Client: The target is RPB7, a subunit of DNA-directed RNA polymerase II, from environmental samples.

Target sequence: MYIMDDLFQTQFISEKIKVAYNRLGKDMESYFKSYVESHIEGKCRNEGYIRIGSSKVFHYSSGLLQGSDVYFTVIFEVQCCTPYEDMTLTCIVKNINKIGIRCIIQEDENPMNVFISSEHNSQLEMDKYKEGDSVQVKVLGHRYELNDTFISIIAEII

Starting minibinder: NFISIELAFLEFELFWVLSQQNEDDFDDEIFDIVLELKEEIKEILKGGESPEEQKEKILEKKDEFVKKLKKVNFSVKDAKKIFKQFLKEFGF

Predicted complex (target, then binder):
């Protein structure tokens, strides 16, 4: 096991959810649970990558009627992976070519794709690495947008 | 170095797109064409012209880039997609 669950931290996120009036029912919590699983989990948002299966409905407001829809403010408790510069990662080599090395955190539900660029690692000898190798890296930069299915990382090998 | 990090993300995006196309390693010639464009854009950005002038000069490179990739059997559709990602990464 090369993957540390410490990458995921508990966070509380807020979501405004529109529900058609005729869809209102006794079990709104189940509705919001289904919503977070299909629209938020396994994807990136401002807070970072949200782990699949990690969300709980913590609180939801009373509904606000606007036209034929009811709006709820829902607070979810989630497990979130949030990158930062100079963060140290242990990752597994997956692809190697003349421009660099791509690494992952874990095979199942990978939150990050880590790129070790030859430009930032001038002493990198590509021939010394193979798929499956474990490497340690320092994050030089990160990038993700709303609904990306992973965080993109530029790193240097340690 | 901010420009160096941005270009590394561009290289990663190209790596990712090419890897998804074939499930195999991509041709070194394709990669050389992409690196040539990268160097041309870097020279344009060093020139000190306005962002609009820089964008126009970069856009003028599109047709030649697509033609070069087509000659090595790379998809025209994907070549245009890669070029669009180039513009995005440089702030255009």
């Amino acid at each position: 096991m090369y993957i540390m669950d410490d990458l995921f931290q508990t966070q509380f996120i807020s979501e405004k959810i529109k529900v058609a009036y005729n869809r209102l029912g006794k079990d709104m919590e189940s509705y919001f649970k289904s919503y977070v699983e299909s629209h938020i989990e396994g994807k990136c948002r401002n807070e970072g990558y949200i782990r699949i299966g990690s969300s709980k409905v913590f609180h939801y407001s009373s509904g606000l009627l606007q036209g034929s829809d009811v709006y709820f403010t829902v607070i979810f408790e989630v497990q979130c992976c949030t990158p930062y510069e100079d963060m140290t990662l242990t990752c597994i080599v997956k692809n190697i070519n003349k421009i660099g090395i791509r690494c992952i955190i874990q095979e199942d539900e990978n939150p990050m794709n880590v790129f070790i660029s030859s430009e930032h690692n001038s002493q990198l000898e590509m021939d010394k690495y193979k798929e499956g190798d474990s490497v340690q890296v320092k994050v030089l930069g990160h990038r993700y947008e709303l609904n990306d299915t992973f965080i993109s990382i530029i790193a240097e090998i340690i | 170095n901010f420009i160096s990090i941005e270009l590394a993300f561009l290289e990663f995006e190209l790596f990712w797109v090419l890897s998804q196309q074939n499930e195999d390693d991509f041709d070194d010639e394709i990669f050389d064409i992409v690196l040539e464009l990268k160097e041309e854009i870097k020279e344009i950005l060093k020139g000190g012209e306005s962002p609009e002038e820089q964008k126009e000069k970069i856009l003028e490179k599109k047709d030649e880039f697509v033609k070069k990739l087509k000659k090595v059997n790379f998809s025209v559709k994907d070549a245009k997609k890669i070029f669009k990602q180039f513009l995005k990464e440089f702030g255009f």

How does this design sit?

Consultant: All structures and outcomes here are computed, and none has been tested experimentally. The binder's first helix lays Ile5, Ala8, Phe9, Phe12, Phe15 and Trp16 across a surface made mostly of strands, including target Arg102, Phe115 and Ile154. From the second helix, Phe31 rests on target Lys98 and Ile99. Salt bridges join binder Asp32 to target Lys98, binder Lys38 to target Glu119, and binder Glu6 and Glu89 to target Arg143.

Client: What happens on changing the binder's aspartate 28 to tyrosine?

Consultant: Computed binding goes down. Asp28, in the second helix, only grazes target Lys98. The tyrosine candidate cannot be placed reliably, so the cause is unclear.

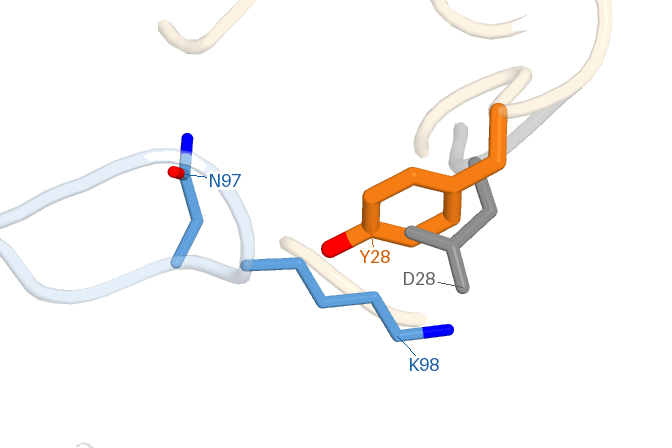
Aspartate 28 (gray) to tyrosine (orange), with target Asn97 and Lys98 (blue). Dashes in these pictures mark polar contacts in a single prediction; only those that persist from model to model count as bonds in the text.

Client: And aspartate 32 to asparagine?

Consultant: That is predicted to be harmless, with no gain, so the parent stays. A neutral amide cannot keep this second-helix salt bridge to target Lys98. The bridge may therefore be dispensable, though this candidate's placement is uncertain.

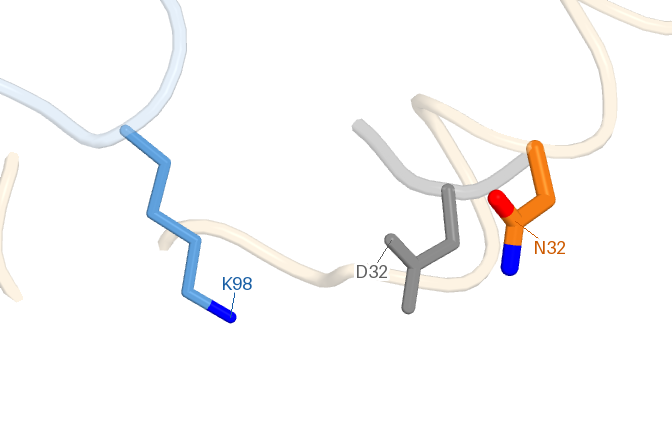
Aspartate 32 to asparagine, with target Lys98.

Client: What about glutamate 89 to aspartate?

Consultant: Computed binding goes up sharply, and this candidate becomes the parent. In the fourth helix, Asp89 keeps the salt bridge to target Arg143 and now also nestles against it. Binder Phe12 gains contact with target Ile154, and binder Phe15 with target Ile101. The shorter acid may let the binder settle closer.

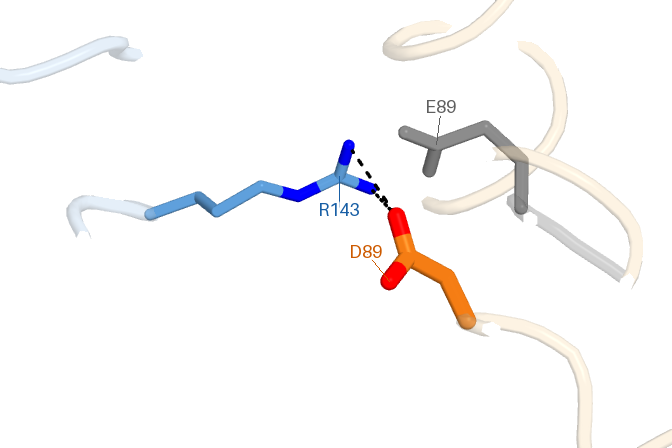
Glutamate 89 to aspartate, with target Arg143.

Client: Aspartate 27 to glutamate?

Consultant: It is expected to hurt this parent. Neither acid makes a lasting target contact from this second-helix position, so the contacts offer no explanation.

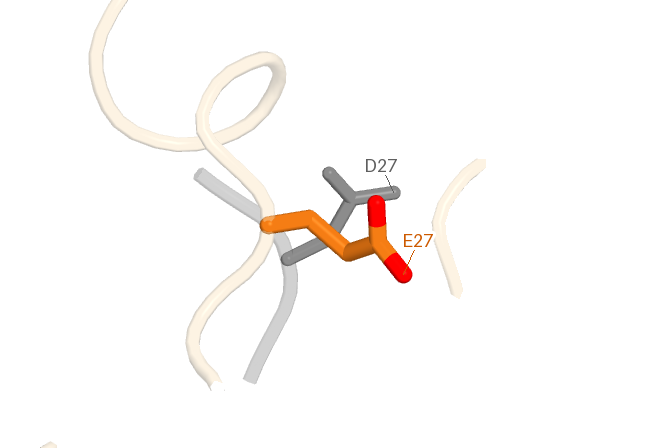
Aspartate 27 to glutamate, with no target residue near enough to show.

Client: How does aspartate 32 to lysine fare?

Consultant: The substitution is predicted to diminish binding. The bridge to target Lys98 disappears, and the new lysine finds no steady partner, although binder Asp28 now pairs with Lys98. Since asparagine is tolerated, the likelier problem is placing one positive charge near another.

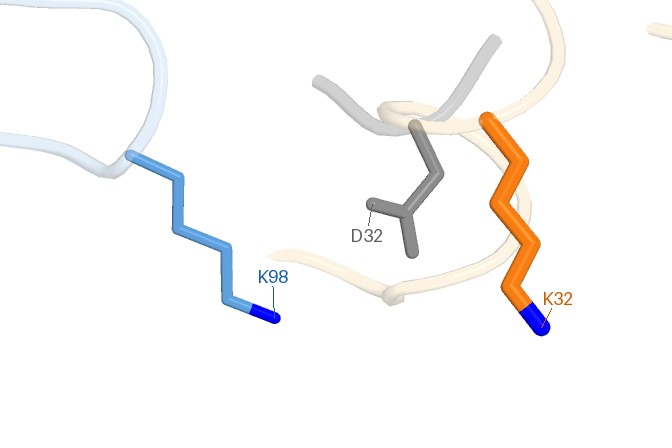
Aspartate 32 to lysine, with target Lys98.

Client: And glutamate 11 to aspartate?

Consultant: Computed binding drops. In the first helix, either acid lies against target Phe115 and near the like charge of target Glu119. Elsewhere, binder Ser4 gains a backbone hydrogen bond to target His120, while binder Phe12 loses target Ile154, which may account for the cost.

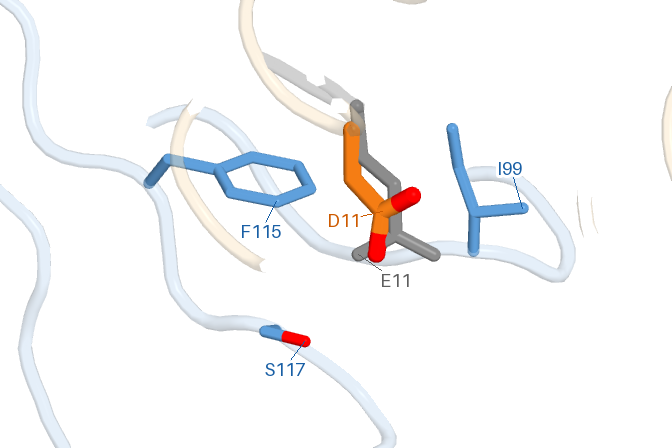
Glutamate 11 to aspartate, with target Ile99, Phe115 and Ser117.

Client: What does phenylalanine 12 to methionine do?

Consultant: It is predicted to be harmful. The ring touches target Arg102, Asn113, Phe115, Ser152 and Ile154, whereas methionine lets go of Arg102 and Ile154. Binder Phe15 loses contacts too. A flexible chain probably fills this space less well than a broad ring.

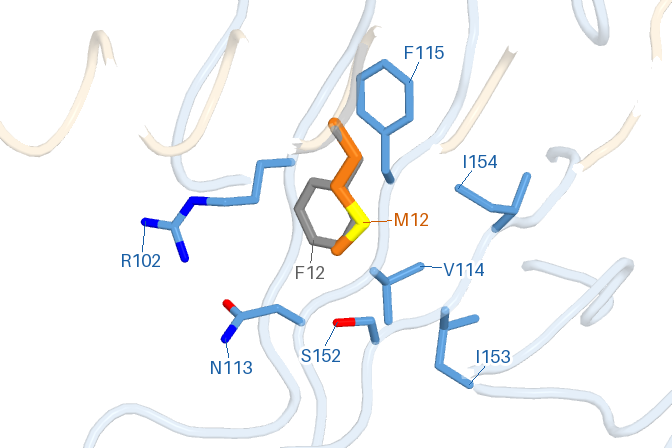
Phenylalanine 12 to methionine, with target Arg102, Asn113, Phe115, Ser152 and Ile154.

Client: Glutamate 11 to arginine?

Consultant: Computed binding falls steeply. Glutamate sits near target Glu119, so a positive charge might seem attractive, but the arginine candidate has no dependable arrangement on the target to explain the result.

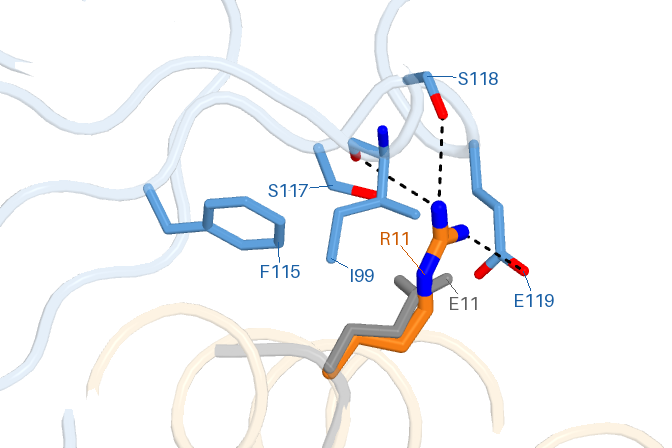
Glutamate 11 to arginine, with target Phe115, Ser117 and Glu119.

Client: What about serine 19 to valine?

Consultant: This is predicted to be helpful, and Val19 joins Asp89 in the parent. Serine, in the first helix, merely brushes target Asn95 and Arg102, while valine rests against Asn95. Binder Leu14 also gains target Ile99, though binder Phe12 sheds some contacts. The branched, nonpolar side chain plausibly fills a gap.

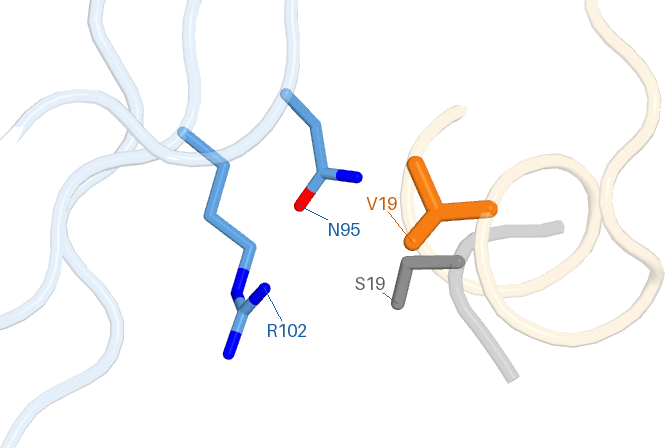
Serine 19 to valine, with target Asn95 and Arg102.

Client: And its neighbor, glutamine 20 to aspartate?

Consultant: That is expected to hurt badly. Neither residue holds on to the target, but binder Phe26, in a loop, loses its contacts with target Asn97 and Lys98. Aspartate generally suits helices poorly, so it may disturb the first helix and the loop beyond.

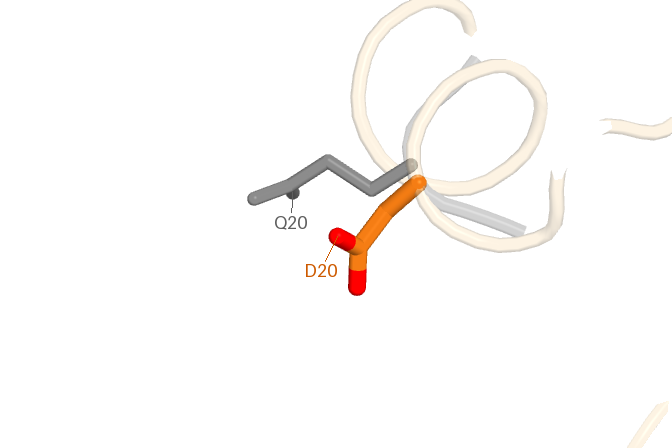
Glutamine 20 to aspartate, with no target residue near enough to show.

Client: What does aspartate 27 to glutamate do in the parent carrying Val19?

Consultant: Here it is predicted to boost binding greatly, and it is carried forward. Aspartate has no stable contact, and glutamate only skims target Asn97. Elsewhere, binder Phe9 gains target Gly141 and binder Phe12 gains target Arg102 and Asn113, while binder Glu11 loses contacts. That suggests a shift in the whole fit. The same substitution is predicted to be damaging with Ser19, so its effect appears to depend on the parent.

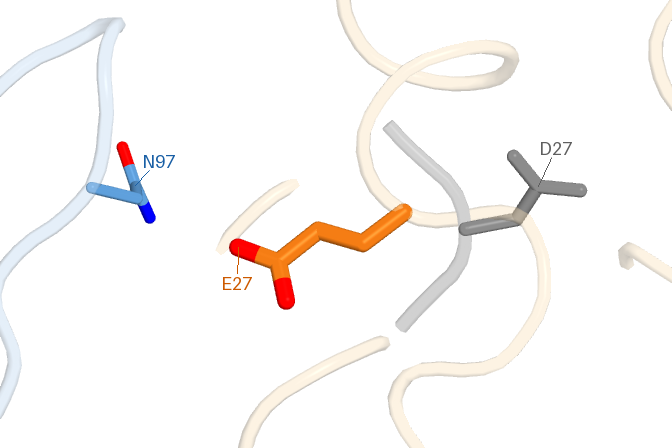
Aspartate 27 to glutamate, with target Asn97 and the old binder overlaid on the new pose.

Client: Phenylalanine 31 to tyrosine?

Consultant: Computed binding goes far down. Tyrosine still meets target Lys98 and Ile99 but loses Asn97, and the salt bridge to Lys98 passes from binder Asp32 to Asp28. The added hydroxyl may fit poorly beside this target loop.

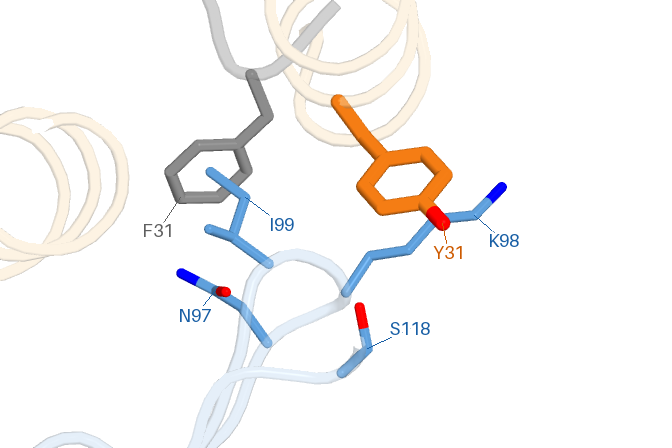
Phenylalanine 31 to tyrosine, with target Asn97, Lys98, Ile99 and Ser118.

Client: How about isoleucine 5 to arginine?

Consultant: It is predicted to be very damaging. Isoleucine tucks against target His120, Leu140 and Ile154. Arginine keeps Ile154, forms a salt bridge with target Glu85 and hydrogen-bonds to the backbone of Leu140. These polar links apparently cannot replace snug nonpolar packing.

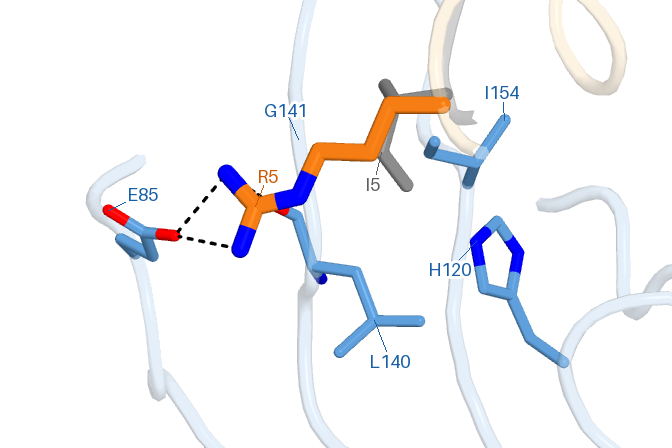
Isoleucine 5 to arginine, with target Glu85, His120, Leu140 and Ile154.

Client: And phenylalanine 12 to methionine in the current parent?

Consultant: Predicted binding diminishes greatly. The ring here covers target Arg102, Asn113, Val114 and Phe115, and methionine trades Arg102 and Val114 for Ser152 and Ile154. Both methionine candidates lose Arg102, which suggests that a ring against this arginine matters.

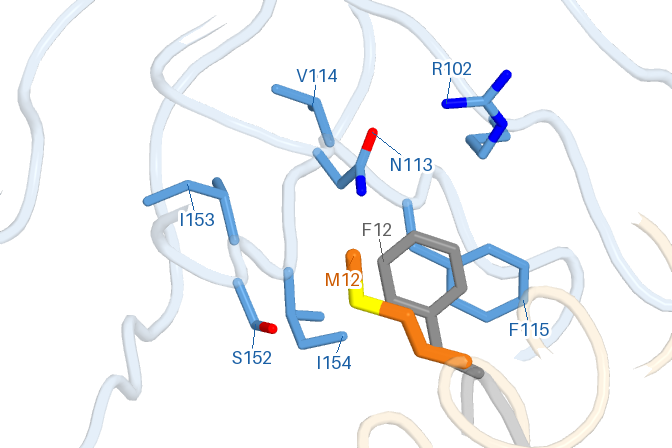
Phenylalanine 12 to methionine, with target Arg102, Val114, Phe115, Ser152 and Ile154.

Client: Alanine 8 to glycine?

Consultant: The substitution is expected to hurt considerably. Alanine's methyl group sits on target Ile154, which glycine hardly reaches, and binder Ile5 loses target His120 and Ile154. Glycine probably leaves a hollow and may loosen the helix.

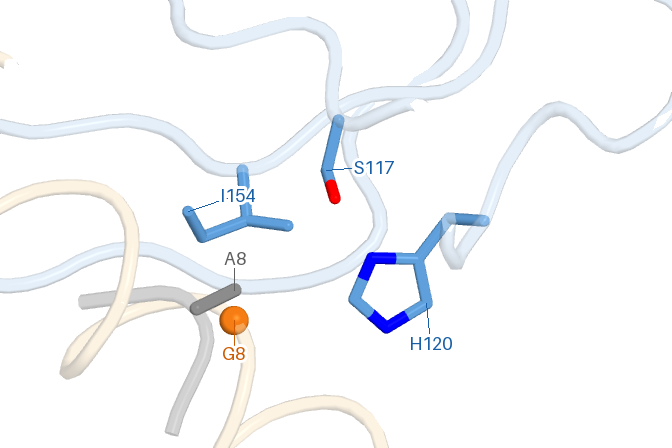
Alanine 8 to glycine, with target Ser117, His120 and Ile154.

Client: Which design comes out best overall?

Consultant: The one combining glutamate 89 to aspartate, serine 19 to valine and aspartate 27 to glutamate. Its computed binding is far above the starting design's, and its interface is modelled with confidence.

Final sequence: NFISIELAFLEFELFWVLVQQNEDDFEDEIFDIVLELKEEIKEILKGGESPEEQKEKILEKKDEFVKKLKKVNFSVKDAKKIFKQFLKDFGF

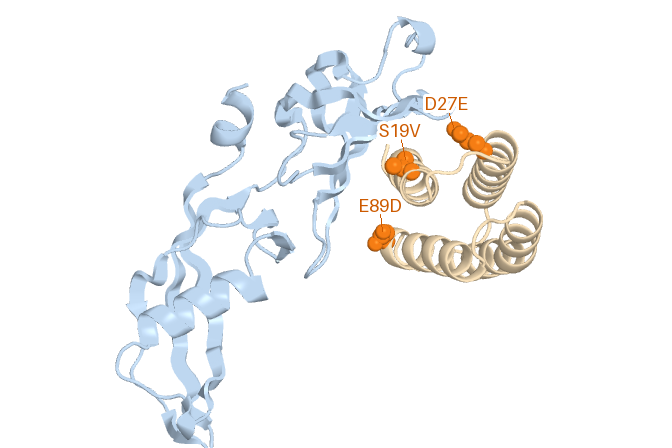
The final complex, with the target pale blue, the binder pale orange and the substituted side chains as orange spheres.

Client: So what does this target want from a binder?

Consultant: The predictions favor a nonpolar helix face across the target's strands. On the binder, that means a branched hydrophobic residue at 5, alanine's methyl at 8, an aromatic ring at 12 against target Arg102, and valine at 19 beside target Asn95. Binder Phe9, Phe15 and Trp16 complete the face, though no candidate tests them. At binder position 31, phenylalanine is preferred to tyrosine against target Asn97, Lys98 and Ile99.

Around that face, they favor a short acid at binder position 89 for target Arg143, and an acid or neutral amide at 32 near target Lys98. Glutamate is the best residue tried at 11 despite the nearby like charge, and is favored at 27 only in the parent with Val19. They argue against positive charges at 5, 11 and 32, glycine at 8, methionine at 12, aspartate at 20 and tyrosine at 28.